Reshaping a helical minibinder against a DUF7793 domain

The starting design is a 90-residue minibinder that rests its third and fourth helices against a DUF7793 domain-containing protein from Saprospira grandis. Every structure here is a computed model, and every gain, loss or unchanged result is an estimate with no measurement behind it.

Target sequence: MDCGHLSFIANSNIILLRIEANYYMEQADSLSVRKNLRILAAQKESPVYLLVDMRQIKGASAAGRKVFADKEEPLAEVCALWVKSPLSKLLGNFLLGINKPVFPAAVFKQKEKAIAWIQEQIKE

Starting binder: SDEEFEKLLKKLAKKYPKEAKLFKKIFKLLLKAGVDADDIDLEQFVDVFEDAVKNGKERLKEFVKILGSYGKGFSKKDLEELLDEIDKMN

Predicted starting complex, target first:
């Protein structure tokens, strides 16, 4: 995928999506991510538990953002969004209020807090 | 950069001419509130603003209120002027 790279976080079923620096996400990119997440999680017979490193993202089109909120084909079972700044966290939280996914989602500045939050959601 | 900002503002104004004026005011008030221009991801900011505009006046007012609390914040007068301007949009 040109938009980023998928990998499992060590000793977990959490998938890290690292979005490529200065990449602008279009709908096709978001759909490709959804498809590849399902393939990768299936290798461990796991639901999709997603951490998105979007600290270096350029942006996303409206159509690309809508894939995140798709109710019929959800992107994930739980998703944490990892951002670089307090302003980006505030903007991310605002977007979640508008484009609410059917799964738990939250925004974090710290990787470790995002991972811990995902693990808490899995336990529940 | 000034060039990147003007390019994005022109793109926004093509689709949302009245709202582009509001965007410029909000951006200037963030700088006045002490937000470093280099900490503002312009493409992200424009994308979020566009989604707020598409979801109506109440969402746009919520966006402005949230930003008005960030950093040093907007003065009460500046915030009220922005909210009033939004209410007058049709």
């Amino acid at each position: 995928m040109d938009c980023g790279h998928l990998s499992f976080i060590a000793n977990s079923n959490i998938i890290l999506l690292r979005i490529e620096a200065n990449y602008y996400m279009e709908q096709a990119d978001s759909l490709s991510v959804r498809k590849n997440l399902r393939i990768l999680a299936a290798q461990k017979e796991s639901p999709v538990y997603l951490l998105v490193d979007m600290r270096q993202i350029k942006g996303a089109s409206a159509a690309g953002r809508k894939v995140f909120a798709d109710k019929e084909e959800p992107l994930a079972e739980v998703c944490a969004l990892w951002v670089k700044s307090p302003l980006s966290k505030l903007l991310g939280n605002f977007l979640l209020g508008i484009n609410k996914p059917v799964f738990p989602a939250a925004v974090f500045k710290q990787k470790e807090k995002a991972i811990a939050w995902i693990q808490e959601q899995i336990k529940e | 950069s000034d060039e990147e900002f003007e390019k994005l503002l022109k793109k926004l104004a093509k689709k949302y001419p009245k709202e582009a004026k509001l965007f410029k005011k909000i951006f200037k008030l963030l700088l006045k509130a002490g937000v470093d221009a280099d900490d503002i991801d312009l493409e992200q900011f424009v994308d979020v603003f566009e989604d707020a505009v598409k979801n109506g006046k109440e969402r746009l007012k919520e966006f402005v209120k949230i930003l008005g609390s960030y950093g040093k914040g907007f003065s009460k007068k500046d915030l009220e002027e922005l909210l009033d301007e939004i209410d007058k949009m049709n």

The binder's Phe45, Val48, Ala52, Phe63 and Ile66 cover a hydrophobic helical surface formed by target Leu90, Leu91, Phe94 and Leu95. At one end, binder Tyr70 lies against target Pro86, Leu87 and Leu90. Along the polar edge, binder Gln44 hydrogen bonds to target Ser88, Asp47 to target Tyr24 and the Ala60 backbone, and both Asp47 and Asp51 pair with target Arg65. Each mutant is compared with the working design, the best one so far, and all replacements are in the binder.

D51E/R59M, placed in the starting design, appears favorable to predicted binding. On helix 3, Glu51 keeps the salt bridge to target Arg65 and the contact with Leu95, while exchanging a hydrogen bond to Asn99 for packing on Ile98. On helix 4, Arg59 had bonded to the target's Gly97 backbone, whereas Met59 lies on Phe94 and Ile98. Binder Glu62 loses its packing on Phe94. Broader coverage of the hydrophobic surface may explain the gain, though neither replacement can be credited alone. Both enter the working design.

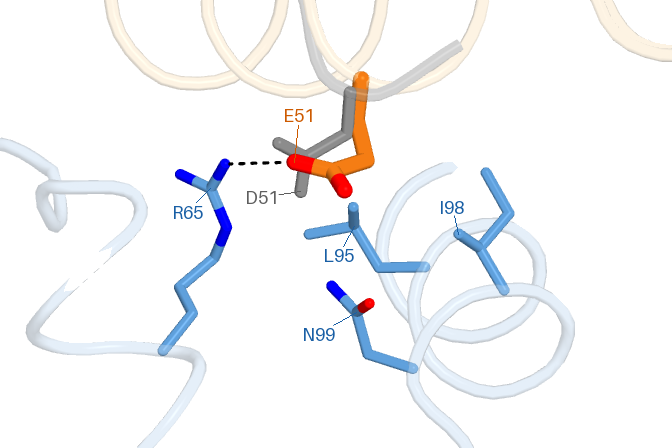
D51E beside target Arg65, Leu95, Ile98 and Asn99, with the old side chain gray, the new one orange and the target's residues blue. Here and below, any dashes link polar atoms that lie close in one sampled model; the text counts only contacts that most of the models share.

If I66R is introduced, binding is predicted to improve. Ile66, on helix 4, packed against target Leu90 and Phe94, and the arginine retains only Phe94. Its aliphatic stem can lie on a ring while the charged tip stays solvated, but the contacts do not really explain the gain. Arg66 is carried forward.

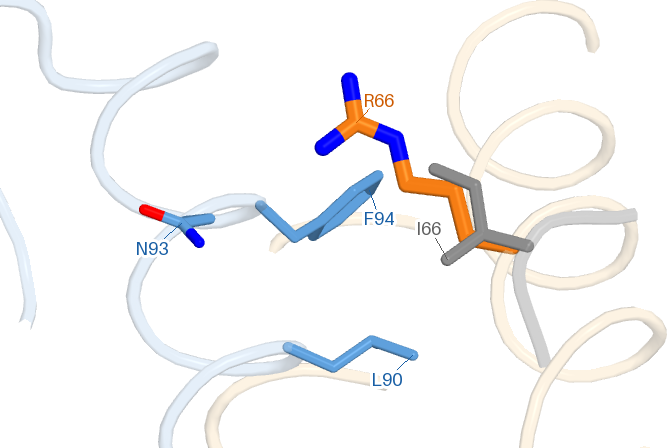
I66R with target Leu90, Asn93 and Phe94.

With D47E, modelled binding would probably be compromised. In the working design, Asp47 packs on target Tyr24 and hydrogen bonds to both that residue and the Ala60 backbone. Glu47 gives all this up for a salt bridge to Arg65, while binder Gln44 picks up a bond to the target's Ser88 backbone. The charge is the same, so I infer that the extra methylene carries the carboxylate past its best position. Asp47 stays.

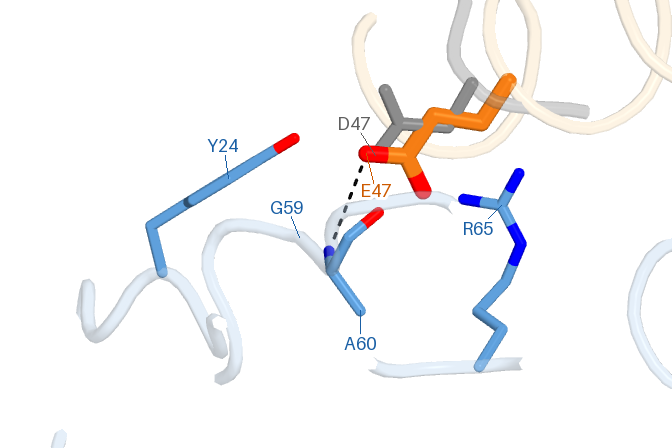
D47E among target Tyr24, Gly59, Ala60 and Arg65.

Upon E51K, the complex is predicted to form much less readily. Lys51 still packs on target Leu95 and Ile98 and also reaches Asn99, but the Arg65 salt bridge is gone. The disturbance spreads, with binder Asp47 losing both hydrogen bonds and Glu43 leaving target Lys58, although Arg66 gains contact with Leu90. A positive charge near target Arg65 seems to unsettle the whole polar edge, and the working design keeps its glutamate.

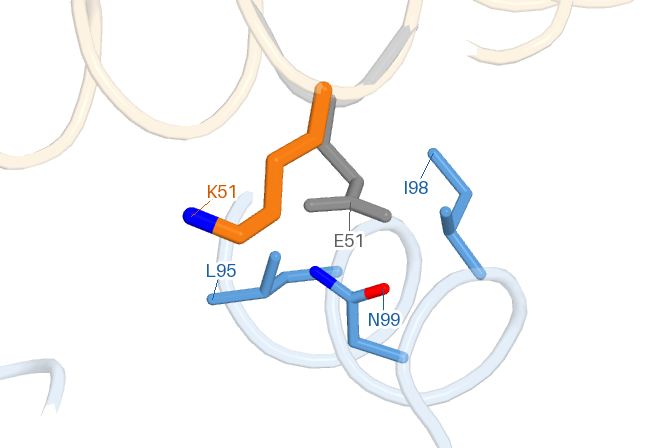
E51K with target Leu95, Ile98 and Asn99, the old binder superposed on the new pose.

The computed outcome of E51F/L67E is a large loss of binding. The mutant cannot be placed on the target with confidence, so there are no new contacts to read. Phenylalanine removes the acid that paired with target Arg65, and Glu67 puts a charge on helix 4 where leucine had grazed target Leu87 and Leu90. Either could be harmful, and neither is kept.

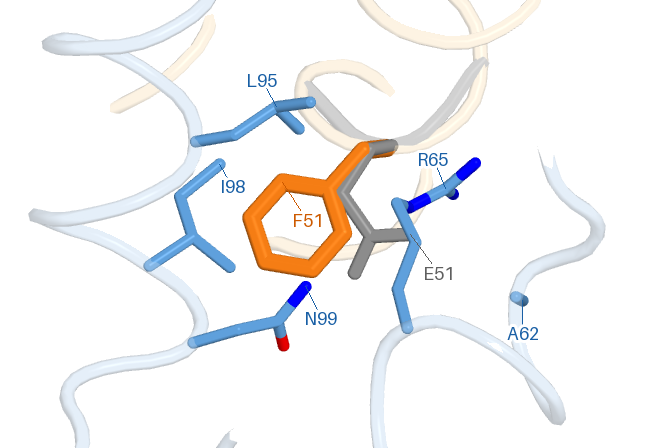
E51F near target Arg65, Leu95 and Ile98, the mutant superposed on the earlier design's pose.

For D47S/V48Q, predicted affinity is far lower than for the working design. Again no reliable binding mode emerges. Serine lacks the carboxylate that engaged target Tyr24 and Ala60, and glutamine brings a polar amide to where Val48 sat among Leu91, Phe94 and Leu95. The pair plausibly weakens the polar and hydrophobic parts of helix 3 at once, and it is set aside.

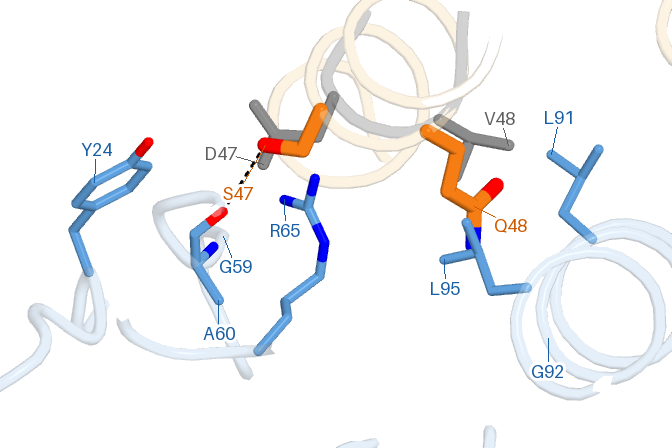
D47S/V48Q with target Tyr24, Ala60, Arg65, Leu91 and Leu95.

V48A/R66L seems unfavorable to binding in the model. Of the valine's three target partners, Ala48 reaches only Leu95, while Leu66 adds Leu90 to the arginine's contact with Phe94. Binder Asp47 gains a salt bridge to target Arg65 and Gln44 a bond to the Ser88 backbone, without making up the difference. Thinner packing at 48 is a likely cost, but position 66 may contribute, since the similar isoleucine also fared worse than arginine. Neither replacement is retained.

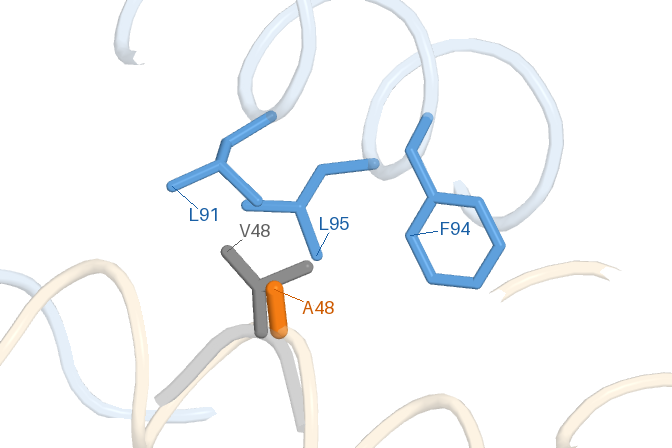
V48A against target Leu91, Phe94 and Leu95.

If Q44E/F63W is introduced, binding is expected to weaken sharply. Gln44, on helix 3, only brushes target Lys58 and Ser88 in the working design, whereas Glu44 hydrogen bonds to Ser88 and packs on it and Leu91. Trp63, on helix 4, touches the same Leu91 and Phe94 as the phenylalanine did. These contacts do not account for the loss. The larger indole may fit poorly between the two proteins, but the mutant does not separate the replacements, and it is dropped.

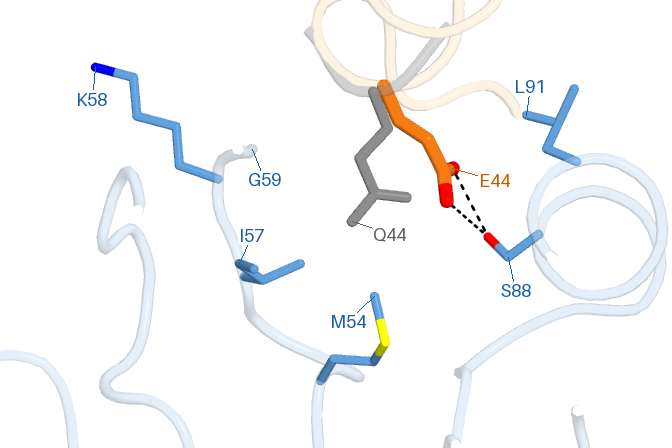
Q44E near target Lys58, Ser88 and Leu91.

Were D47E/E51D made, predicted binding would be badly compromised. Glu47 keeps the bond to the target's Ala60 backbone and pairs with Arg65, but leaves Tyr24. Asp51 holds its own salt bridge to Arg65 and the contact with Leu95, trading Ile98 for a hydrogen bond to Asn99. Binder Gln44 also bonds to the target's Ser88 backbone. Swapping the two acids preserves net charge, which suggests that their reach matters. The working design keeps the short one at 47 and the long one at 51.

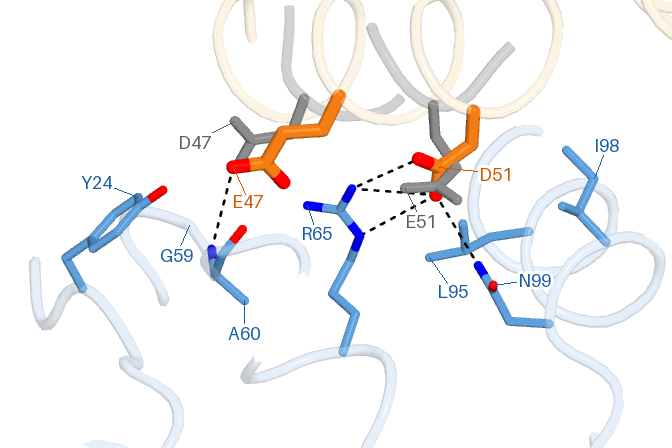
D47E/E51D with target Tyr24, Ala60, Arg65, Ile98 and Asn99.

Upon R66W, the modelled complex forms far less readily. Arg66 rested on target Phe94, and with tryptophan there the binder finds no trustworthy position. One might expect an indole to suit a phenylalanine neighbor, but perhaps this edge of the interface cannot accommodate a broad, rigid ring. The arginine remains.

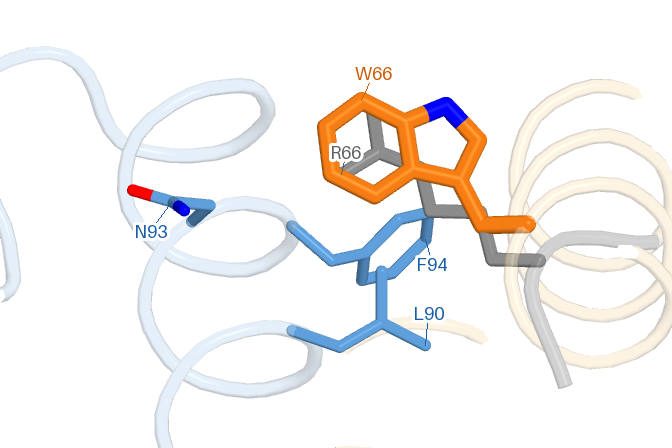
R66W near target Leu90, Asn93 and Phe94.

The predicted result of E51Q/R66F is a large loss of binding. Here too the placement is too uncertain to interpret. Glutamine has glutamate's shape without the charge needed for a salt bridge to target Arg65, and phenylalanine puts another ring where arginine met Phe94. Both echo earlier losses at these positions, so the blame cannot be assigned, and neither is adopted.

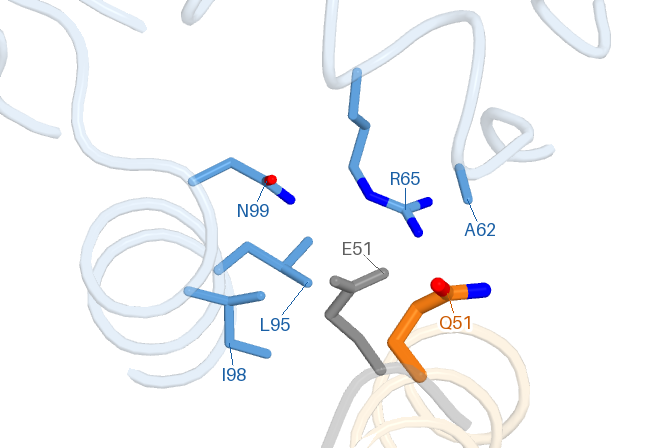
E51Q with target Arg65, Leu95, Ile98 and Asn99.

With D47S alone, computed affinity is lower. Ser47 makes no persistent contact with the target, so the bonds to Tyr24 and Ala60 disappear, and binder Glu51 slips off target Ile98. Serine is apparently too short to stand in for aspartate, which stays. The loss is milder than with D47S/V48Q, implying that the glutamine at 48 did harm of its own.

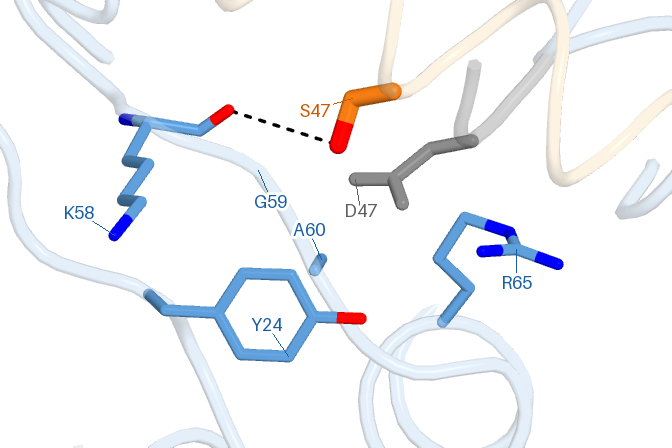
D47S among target Tyr24, Gly59, Ala60 and Arg65.

F45M/F63I appears strongly unfavorable to predicted binding. Both phenylalanines packed on target Leu91, from helices 3 and 4 respectively. Met45 now scarcely reaches it, and Ile63 touches only Phe94. Although both replacements are hydrophobic, together they leave Leu91 poorly covered, which probably explains the loss. Both rings are kept.

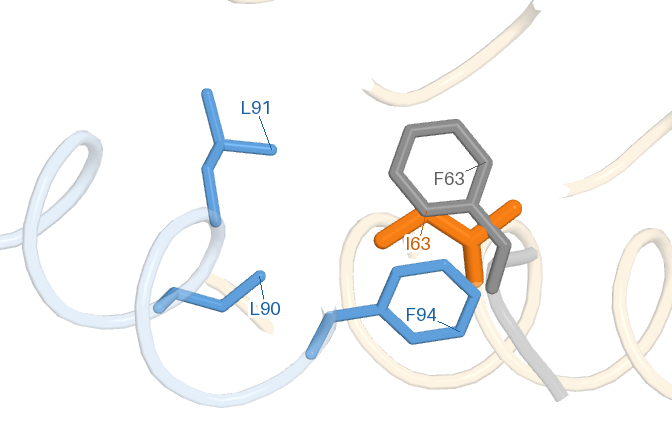
F63I with target Leu90, Leu91 and Phe94.

If Y70N is introduced, binding should weaken, according to the model. From the loop after helix 4, Tyr70 spans target Pro86, Leu87 and Leu90 and hydrogen bonds to the Leu87 backbone. Asn70 keeps only Leu90. New contacts from binder Asp39 to target Ser85, Glu43 to Tyr24 and Arg66 to Leu90 evidently do not replace the ring, and Tyr70 stays.

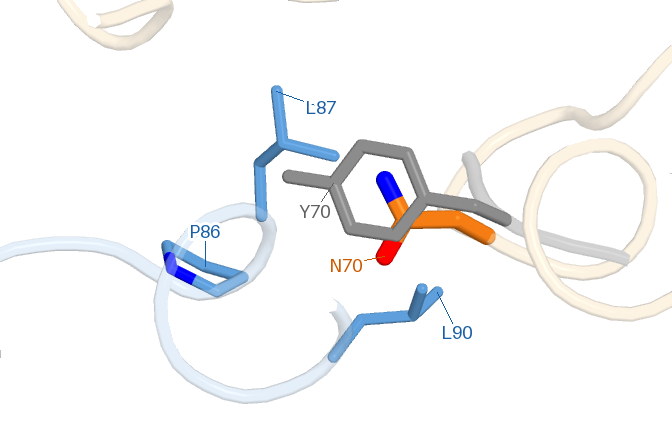
Y70N beside target Pro86, Leu87 and Leu90.

Y70K would probably also compromise modelled binding. Lysine likewise touches only target Leu90, with binder Asp39 again reaching target Ser85. Since a long side chain loses the same contacts as a short one, the site seems to favor tyrosine's flat face and hydroxyl over length alone. The working design is unchanged.

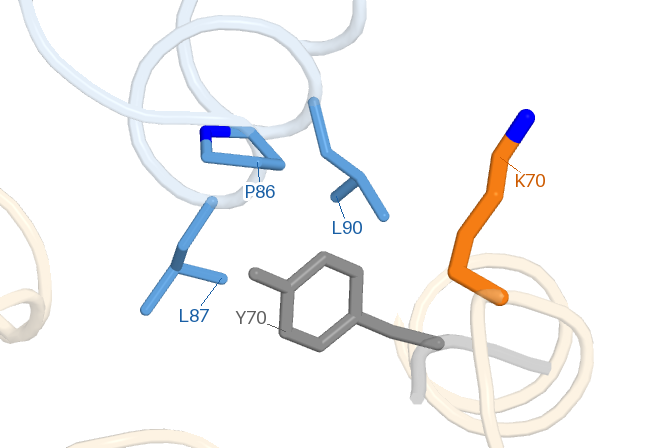
Y70K beside target Pro86, Leu87 and Leu90.

Upon D41N/Q44E, the complex is predicted to form more readily. Asp41, in the loop before helix 3, only skimmed target Ile57, Lys58 and Lys84. Asn41 hydrogen bonds to the backbone of Ile57 and Lys58, plausibly helped by an amide that can donate as well as accept. Glu44 again bonds to target Ser88 and packs on it and Leu91, and binder Glu43 gains contact with target Tyr24. The credit belongs to the pair, but Glu44 can clearly be accommodated, which points to Trp63 as the likelier problem in Q44E/F63W. Both replacements join the working design.

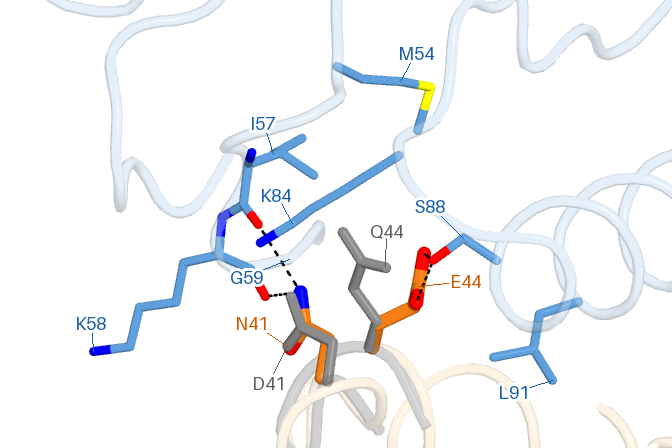
D41N/Q44E with target Ile57, Lys58, Ser88 and Leu91.

The computed outcome of F45L/E62Q is no real change in binding. Leu45 packs on target Leu91 as the phenylalanine did, and residue 62, on helix 4, only grazes Phe94 whether it is an acid or an amide. Position 45 therefore may not need a ring, provided Leu91 stays covered. With nothing gained, the working design stands.

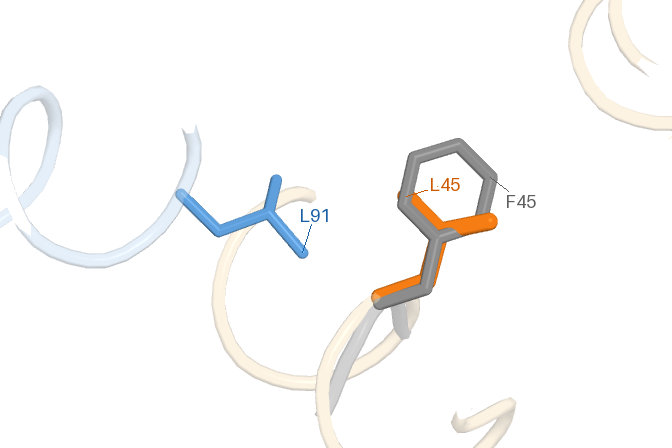
F45L against target Leu91.

For D47I/R66F, predicted affinity is much lower. Ile47 leans on target Arg65 but has no side-chain group to hydrogen bond with Tyr24 or Ala60, and binder Glu43 also leaves Tyr24. Phe66 packs on both target Leu90 and Phe94. Added hydrophobic contact seems a poor exchange for the aspartate's bonds, though the ring at 66 may itself be a liability. The pair is not kept.

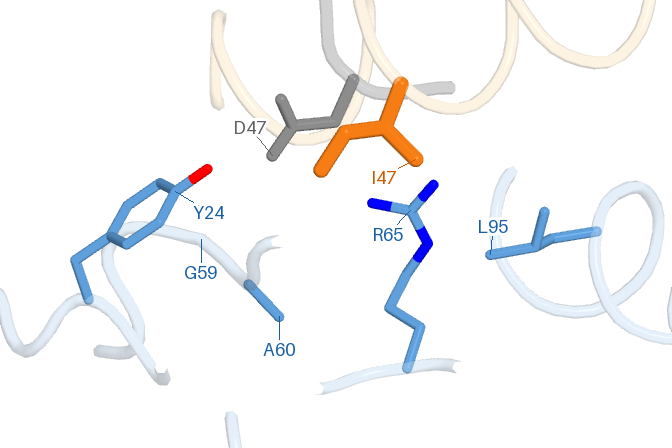
D47I among target Tyr24, Ala60, Arg65 and Leu95.

F45P/V48S seems highly unfavorable to modelled binding, and the binder moves to a different pose. Pro45 now lies on target Phe94 and Gly97 instead of Leu91. Ser48 touches Phe94 and bonds to its backbone, leaving Leu91 and Leu95. Proline may distort helix 3 while serine removes a hydrophobic anchor, so I read these new contacts as signs of displacement. Neither replacement is carried forward.

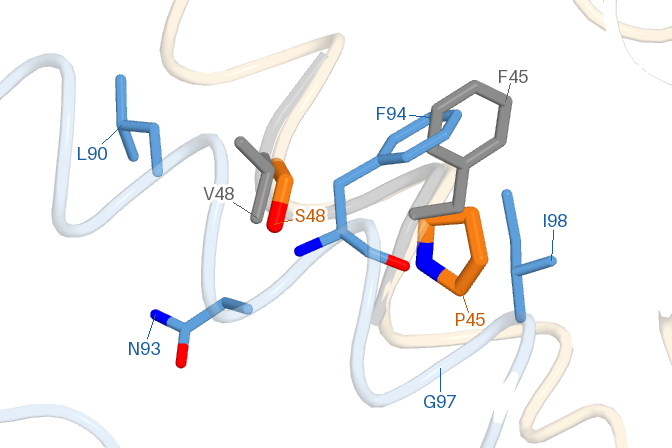
F45P/V48S with target Leu90, Phe94, Gly97 and Ile98, the old binder superposed on the new pose.

The best design overall carries D41N/Q44E/D51E/R59M/I66R. It is predicted to bind far better than the start, and its interface is modelled with confidence.

Final binder: SDEEFEKLLKKLAKKYPKEAKLFKKIFKLLLKAGVDADDINLEEFVDVFEEAVKNGKEMLKEFVKRLGSYGKGFSKKDLEELLDEIDKMN

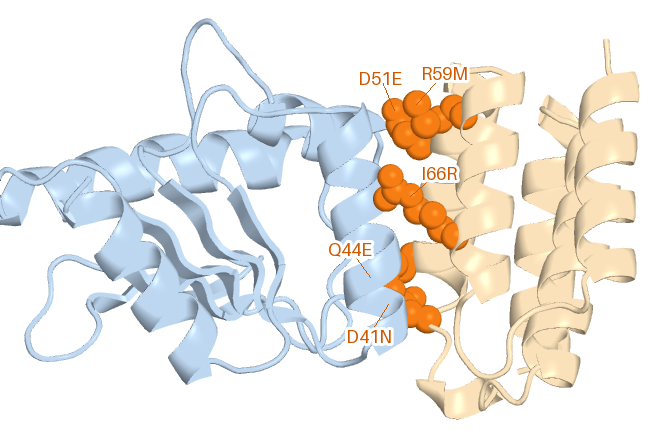
The whole final complex, with the target pale blue, the binder pale orange and the side chains that differ from the start as orange spheres.

Against this target, the predictions favor closely fitted hydrophobic cover for Leu91, Phe94, Leu95 and Ile98. The binder supplies it with Val48, Ala52, Met59, Phe63 and either phenylalanine or leucine at 45. Tyrosine at 70 is preferred for covering target Pro86, Leu87 and Leu90, and arginine at 66 does better beside Phe94 than isoleucine or tryptophan.

On the polar edge, the models favor aspartate at binder position 47 for target Tyr24 and the Ala60 backbone, and glutamate at 51 for target Arg65. Binder Asn41 and Glu44, favored as a pair, add bonds to the target's 57–58 backbone and Ser88. The predictions argue against a positive charge at 51, any of the tested substitutes for Asp47, and aromatic rings at 66. Smaller or polar residues at 48, proline at 45, and tryptophan or isoleucine at 63 also look best avoided, though these were seen only alongside other replacements.